# Substitutions in a nanobody against a Fructilactobacillus MucBP domain

The target is a MucBP domain-containing protein from Fructilactobacillus.

Target sequence: MGPRQRVTASQTIIVHYQDTDGKAIEGLSDKQITGEVGDPYVIDTPDDVPGYKYQKSTIPLQGTFTADQSAVVTYQKNQ

Starting nanobody, numbered sequentially along the chain: QVQLVESGGGLVQAGGSLRLSCAASGRTSSIIAMGWFRQAQGKEREFVATIILRVDYTYYTNSVKGRFTISRDDATNTVYLQMNSLKPEDTAIYYCAAILAGFASSLRDQDSYYYWGQGTQVTVSS

Co-folded model of the target and the binder:
């Protein structure tokens, strides 16, 4: 195969924001971002989500695009 | 409402250096990353460098790696672009831009940046 021309294939990260039960969080909708392999991304974890605190993410909150993937960002309900 | 103001542009000989500043004011706590873009006359605006504020992660386009350094001063809400070993092809209007909280973002994509400064001209002569 000859060398790939730009376009480096676009990669998509779908970011799912949810609570620890897997339910959607009001006011914090899912996001989709795209980039070329090697491009940097950031996944925001807002700290002003009423009644919730960021717990974890299934991929790093900062990194580079490698392949299509999903990120699951989990918030824990405050006690 | 965030306002971004660039400064530090000017005319410099090839091989010289300039330091650009971008001062942010207003609701600056909503900013999660700041970056620099540039636009040469007759060309599309292109990504230069970005910094993620909470973790000091930096990223540079290939043509400026090793020559440009992005940094920040949290006390003054200011981001800097130190430009060394300048070349004529670095001639452009340089824009500061900010990514806001509440978004997952591709840092290289100008559409990820919500607020923009007015730009500062950098001219590198042979």
């Amino acid at each position: 195969m000859g060398p790939r021309q730009r376009v480096t294939a676009s990669q998509t990260i779908i970011v799912h924001y949810q609570d620890t039960d897997g339910k959607a969080i009001e006011g914090l909708s899912d996001k989709q971002i795209t980039g070329e392999v090697g491009d940097p991304y950031v996944i925001d974890t807002p700290d002003d989500v009423p009644g919730y605190k960021y717990q974890k993410s299934t991929i790093p909150l900062q990194g580079t695009f490698t392949a299509d993937q999903s990120a699951v960002v989990t918030y824990q309900k405050n006690q | 409402q965030v306002q971004l103001v660039e400064s530090g542009g000017g005319l410099v000989q090839a091989g010289g250096s300039l330091r650009l500043s971008c001062a942010a004011s207003g609701r600056t706590s909503s900013i999660i990353a700041m970056g620099w873009f540039r636009q040469a006359q007759g060309k599309e605006r292109e990504f230069v460098a970005t910094i993620i504020l909470r973790v000091d992660y930096t990223y540079y386009t290939n043509s400026v790696k090793g020559r440009f350094t992005i940094s920040r001063d949290d006390a003054t809400n200011t981001v800097y672009l130190q430009m060394n070993s300048l070349k004529p092809e670095d001639t452009a209007i340089y824009y500061c831009a900010a990514i806001l909280a509440g978004f997952a973002s591709s840092l290289r994509d100008q559409d990820s940046y919500y607020y923009w400064g007015q730009g500062t001209q950098v001219t590198v002569s042979s």

Every structure and every change in binding described here comes from computation, not from measurement.

## Tyr59 to Trp

Changing the nanobody's Tyr59 to Trp is predicted to tighten its hold on the target relative to the starting design. This CDR2 tyrosine rests against the target's Pro40. Tryptophan keeps that contact and also reaches Thr64. Proline rings sit well on aromatic faces, and the broader indole plausibly covers more of this patch. The mutant becomes the reference, the best design so far, on which the next substitution is made.

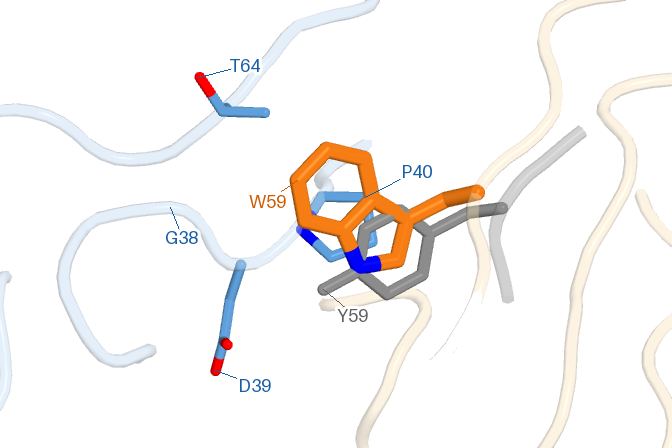
Tyr59 to Trp beside the target's Pro40 and Thr64, with the old side chain gray, the new one orange and target residues blue. These views use one predicted model apiece and draw its polar contacts as dashes; only those that persist from model to model count as bonds in the text.

## Ser106 to Asn

With Ser106 changed to Asn, predicted binding goes up. In the reference, this CDR3 serine simply lies against the target's Phe65. Asparagine stays there, adds packing against Asp39, and hydrogen bonds to both Asp39 and the backbone of Thr34. Its longer reach and its amide, which can donate and accept hydrogen bonds, seem well matched to these polar groups. Nearby, the nanobody's Arg108 gains a salt bridge to the target's Glu36, while its Ala104 loses touch with Ile43. Asn106 is carried forward.

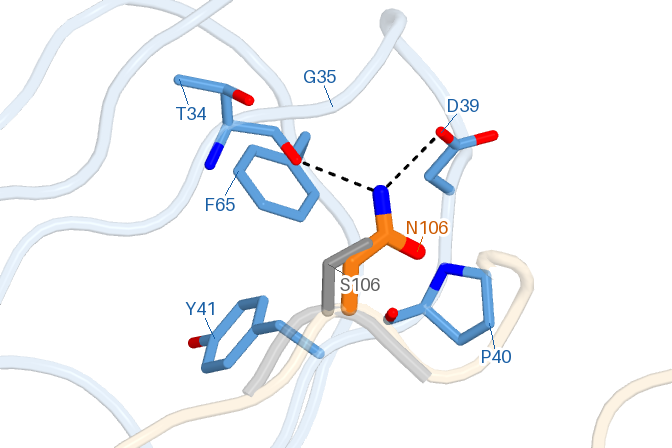
Ser106 to Asn among the target's Thr34, Asp39 and Phe65.

## Leu107 to Phe

Replacing Leu107 with Phe is expected to weaken binding severely. This CDR3 leucine makes a main-chain hydrogen bond with the target's Pro40 and nestles against Pro40, Tyr41 and Val42. The mutant yields no reliable model of the complex, so its contacts cannot be read. My inference is that a rigid ring does not fit where the backbones approach so closely. Leucine stays.

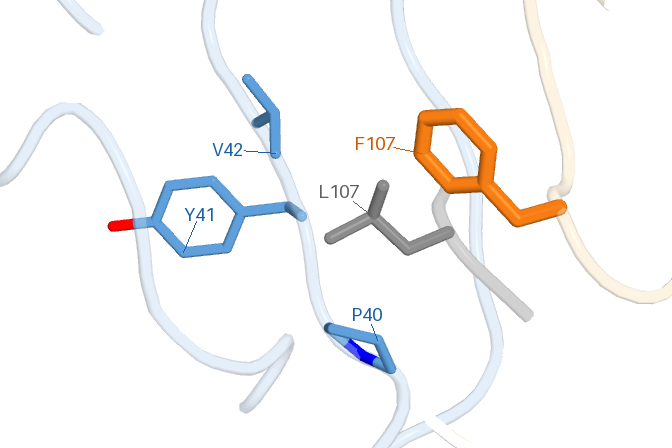
Leu107 to Phe by the target's Pro40, Tyr41 and Val42.

## Asn106 to Ile

The Asn106 to Ile mutant is predicted to bind far less strongly than the reference. Isoleucine still lies against the target's Asp39 and Phe65, but the hydrogen bonds to Asp39 and the Thr34 backbone are gone. Filling the space is apparently not enough, and a branched hydrocarbon may be shielding polar groups from water without offering them a partner. Asparagine is retained.

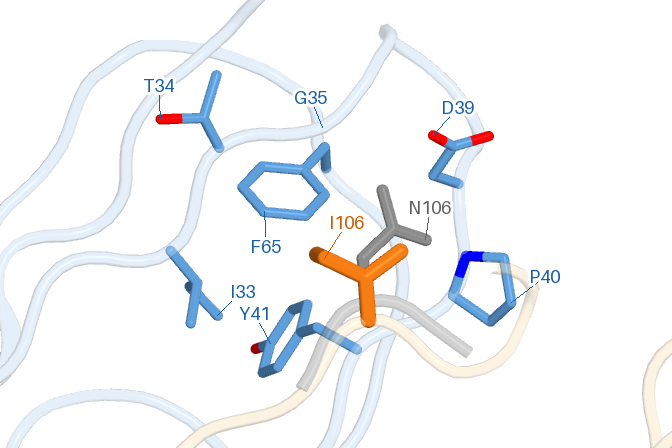
Asn106 to Ile, with the target's Thr34, Asp39 and Phe65.

## Ile32 to Val

Changing Ile32 to Val leaves the modelled hold on the target about as it was. In CDR1, isoleucine touches the target's Val42 and Asp44, whereas valine, one carbon shorter, reaches only Val42. The hydrophobic contact with Val42 may be the more useful of the two. The reference keeps isoleucine.

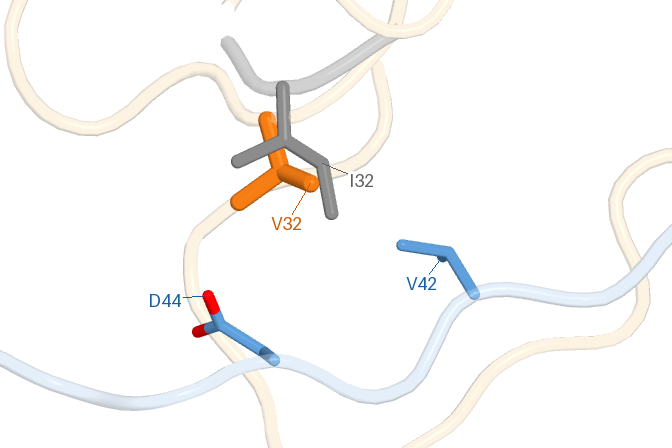
Ile32 to Val next to the target's Val42 and Asp44.

## Val55 to Ala

When Val55 becomes Ala, predicted binding stays essentially level. Both versions of this CDR2 residue touch the target's Gln62, so valine's extra methyl groups appear to contribute little. The nanobody's Ala104 also recovers its contact with Ile43, with no evident net benefit. The substitution is not kept.

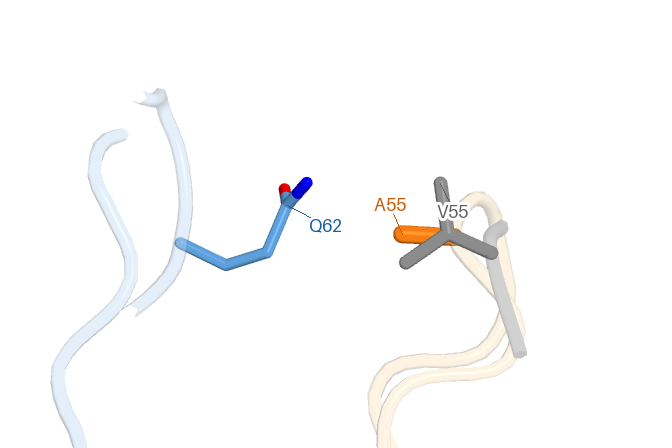
Val55 to Ala alongside the target's Gln62.

## Arg54 to Pro and Arg108 to Trp

Together, Arg54 to Pro and Arg108 to Trp are expected to weaken binding drastically. In the reference, Arg54 in CDR2 forms a salt bridge with the target's Asp44. Arg108 in CDR3 pairs with Glu36 and Asp39 and lies against Asp39 and Pro40. The double mutant cannot be placed on the target with confidence.

Two positive charges facing acidic residues disappear at once, proline restricts the backbone, and tryptophan adds bulk. Any of these could be responsible, and this mutant cannot separate them. Both arginines remain.

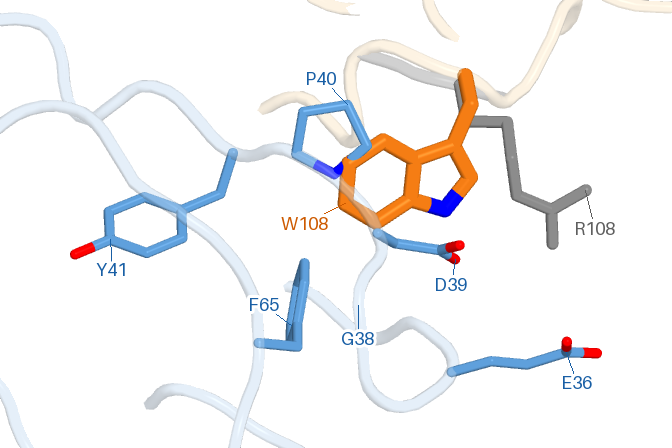
Arg108 to Trp, with the mutant laid onto the earlier design's pose near the target's Glu36, Asp39 and Pro40.

## Phe103 to Tyr

The Phe103 to Tyr mutant is predicted to bind about as strongly as the reference. This CDR3 residue engages the target's Asp44 through a hydrogen bond between the two main chains. Tyrosine preserves that bond, and its hydroxyl finds no new partner, which fits the unchanged outcome. Phenylalanine stays.

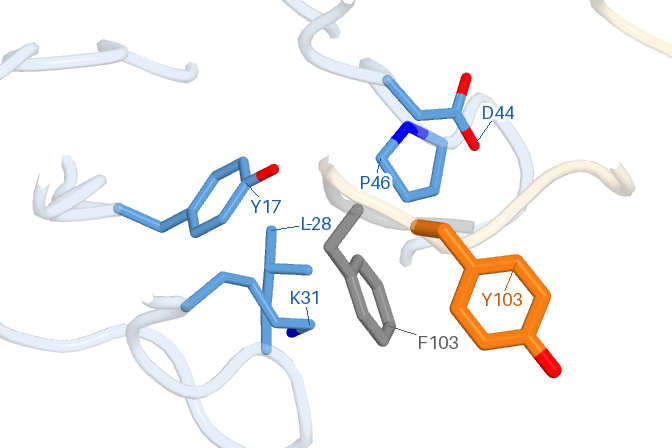
Phe103 to Tyr, with the target's Tyr17, Leu28, Lys31 and Asp44.

## Ile32 to Leu and Ser105 to Ala

Combining Ile32 to Leu with Ser105 to Ala tightens the predicted hold on the target. Leu32 touches the target's Val42 and Asp44, just as isoleucine does, and Ala105 in CDR3 keeps serine's main-chain hydrogen bond with Val42. Elsewhere, the nanobody's Ala104 regains Ile43, while its Tyr57 loses both packing and a hydrogen bond with the target's Gly63.

These contacts do not really explain the gain. Leucine may fit a little better, or alanine may suit nonpolar surroundings better than serine, but neither can be credited alone. Both enter the new reference.

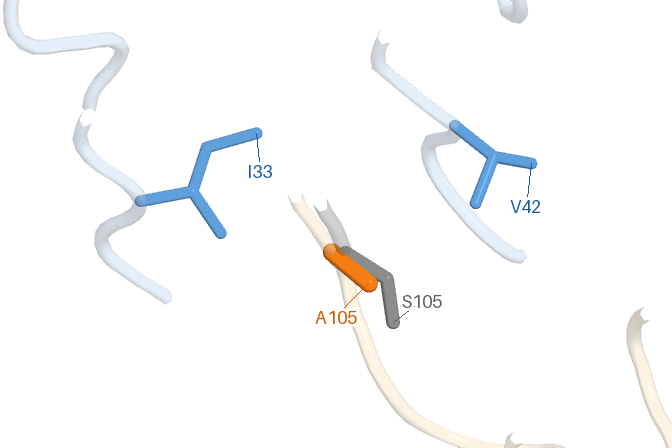
Ser105 to Ala beside the target's Ile33 and Val42.

## Gly102 to Leu and Ala104 to Ile

With Gly102 changed to Leu and Ala104 to Ile, computed binding goes down. Both lie in CDR3. The backbone of Gly102 hydrogen bonds to the target's Asp44, but leucine only grazes that residue. Ala104 sits against the target's Lys31, Ile33 and Ile43, and isoleucine trades Lys31 for Ile13. Between them, Phe103 picks up contacts with the target's Leu28 and Lys31.

The added hydrophobic contact evidently does not compensate. The larger side chains may shift the loop and cost it the hydrogen bond, though either substitution could be at fault. Neither is kept.

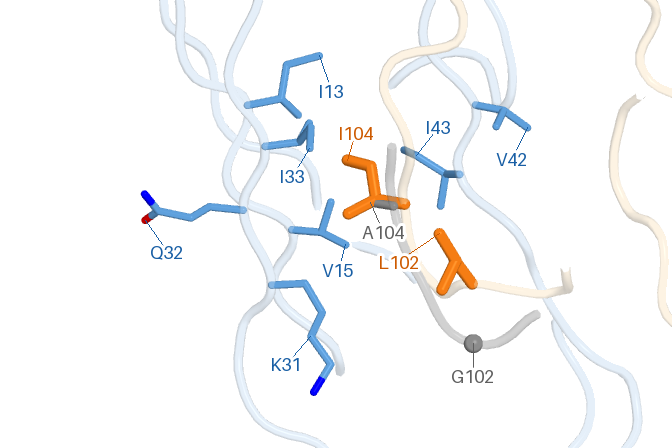
Ala104 to Ile and Gly102 to Leu, with the target's Ile13, Lys31, Ile33 and Ile43.

## Leu32 to Ser

Replacing Leu32 with Ser is expected to weaken binding. Serine loses leucine's packing on the target's Val42 and only brushes Asp44, although the nanobody's Tyr57 returns to Gly63. Isoleucine, valine and leucine all reach Val42, so the loss suggests that position 32 needs enough hydrocarbon to cover it. Leucine is retained.

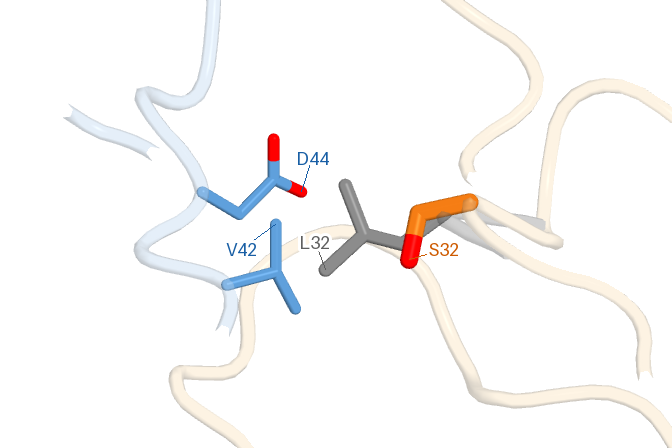
Leu32 to Ser near the target's Val42 and Asp44.

## Phe103 to Gly and Leu107 to Val

The mutant carrying Phe103 to Gly and Leu107 to Val is expected to bind much as the reference does. Glycine keeps the main-chain bond with the target's Asp44. Valine keeps the one with Pro40 and still touches Pro40, Tyr41 and Val42, while the nanobody's Ile52 loses contact with Gln62. Unless the two effects cancel, the ring at 103 is dispensable and a smaller aliphatic residue can serve at 107. The reference is unchanged.

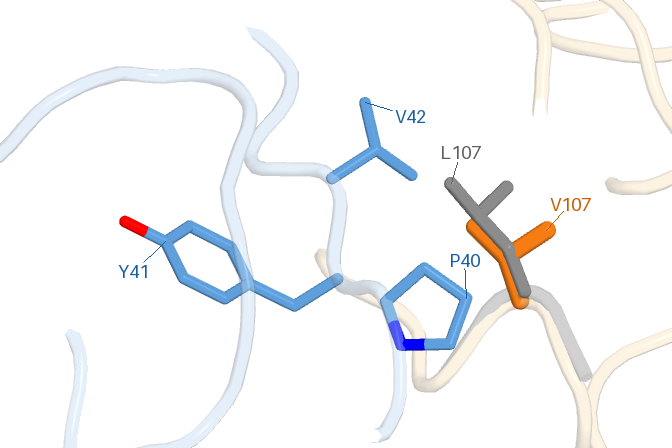
Leu107 to Val against the target's Pro40, Tyr41 and Val42.

## Phe103 to Lys and Ala105 to Phe

Pairing Phe103 to Lys with Ala105 to Phe leaves the predicted hold roughly where it was. Both residues keep their main-chain bonds, to the target's Asp44 and Val42 respectively. Lys103 now also lies along the target's Tyr17, Leu28, Ser29 and Lys31, with hydrogen bonds to Tyr17 and Ser29. Phe105 adds packing on Val42, and the backbone of Ala104 gains a hydrogen bond to Lys31.

The richer interface brings no clear advantage, and the contacts do not say why. Ordering a flexible lysine and stripping away its water may cost as much as it returns. Neither substitution is carried forward.

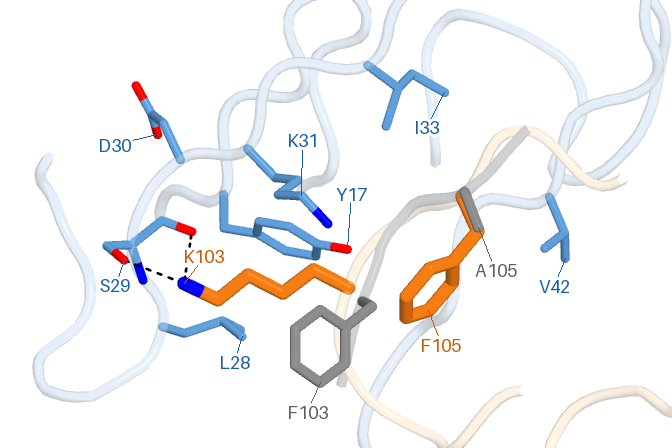
Phe103 to Lys and Ala105 to Phe, with the target's Tyr17, Leu28, Ser29, Lys31 and Val42.

## Arg108 to Thr

When Arg108 becomes Thr, predicted binding hardly moves. Arginine lies against the target's Asp39 and Pro40 and forms a salt bridge with Asp39, whereas threonine touches only Pro40. Ion pairs at a protein surface compete with water and often contribute little. Losing this charge alone therefore seems unlikely to explain the earlier result with Pro54 and Trp108. Arginine stays.

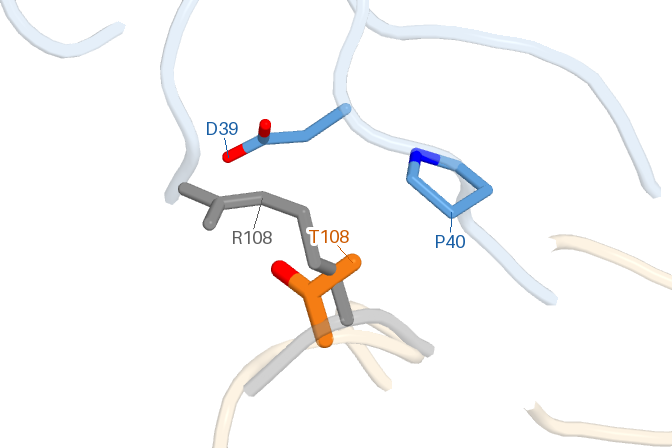
Arg108 to Thr by the target's Asp39 and Pro40.

## Leu107 to Tyr

Changing Leu107 to Tyr is expected to weaken binding sharply. Leucine's main-chain bond and its packing along the target's Pro40, Tyr41 and Val42 give way to a complex too uncertain to interpret. Phenylalanine behaves the same way, while valine appears tolerated, which points to ring size and shape more than to the hydroxyl. Leucine is kept.

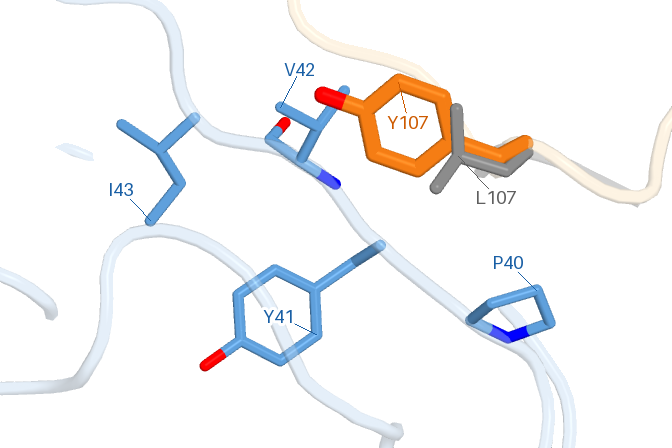
Leu107 to Tyr, with the mutant laid onto the earlier design's pose at the target's Pro40, Tyr41 and Val42.

## Phe103 to Leu and Asn106 to Thr

The mutant with Phe103 to Leu and Asn106 to Thr is predicted to bind less strongly than the reference. Leu103 preserves the main-chain bond with the target's Asp44. Thr106 keeps the hydrogen bond to the Thr34 backbone and the contact with Phe65, but loses both of asparagine's interactions with Asp39. The nanobody's Tyr57 regains its packing and hydrogen bond at Gly63.

Position 103 has seemed permissive, so I suspect threonine, although it is not tested alone. Serine, isoleucine and threonine at 106 all lack the hydrogen bond to Asp39. Neither substitution is kept.

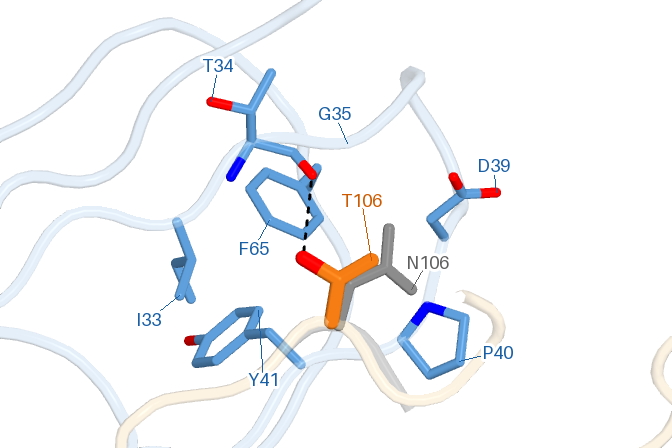
Asn106 to Thr among the target's Thr34, Asp39 and Phe65.

## The resulting design

The best design carries Ile32 to Leu, Tyr59 to Trp, Ser105 to Ala and Ser106 to Asn. It is predicted to bind far better than the starting nanobody, and its interface is modelled with confidence.

Final sequence: QVQLVESGGGLVQAGGSLRLSCAASGRTSSILAMGWFRQAQGKEREFVATIILRVDYTWYTNSVKGRFTISRDDATNTVYLQMNSLKPEDTAIYYCAAILAGFAANLRDQDSYYYWGQGTQVTVSS

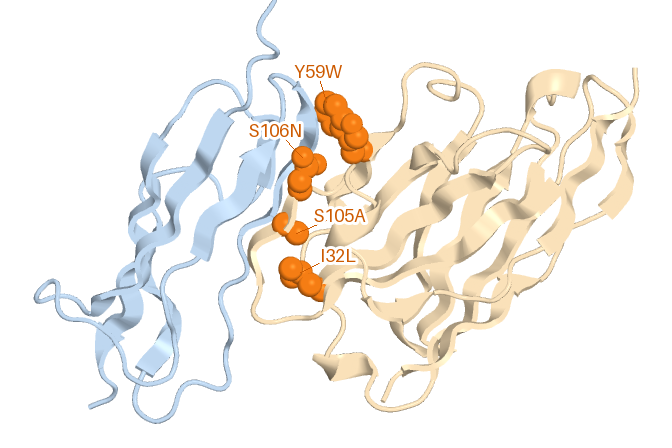
The whole final complex, with the target pale blue, the nanobody pale orange and the side chains that differ from the start as orange spheres.

## What this target wants from a binder

The predictions favor a CDR3 that runs along the target from Pro40 to Asp44, held by backbone hydrogen bonds from nanobody positions 102, 103, 105 and 107. Side chains at 103 and 105 appear fairly free to vary, and extra contacts there bring no clear reward.

The demanding positions are 106 and 107. At 106, the models prefer asparagine, which bridges the target's Thr34 backbone and Asp39 while resting on Phe65. At 107, they prefer a modest aliphatic residue, leucine or perhaps valine, against Pro40, Tyr41 and Val42. Around this core, they favor tryptophan at 59 over the target's Pro40 and an aliphatic residue at 32 over Val42. The charge at 108 and the bulk of valine at 55 look optional.

The predictions argue against aromatic rings at 107, a hydrocarbon side chain such as isoleucine at 106, and serine at 32. With less certainty about which partner is responsible, they also disfavor enlarging Gly102 and Ala104 together, and combining proline at 54 with tryptophan at 108.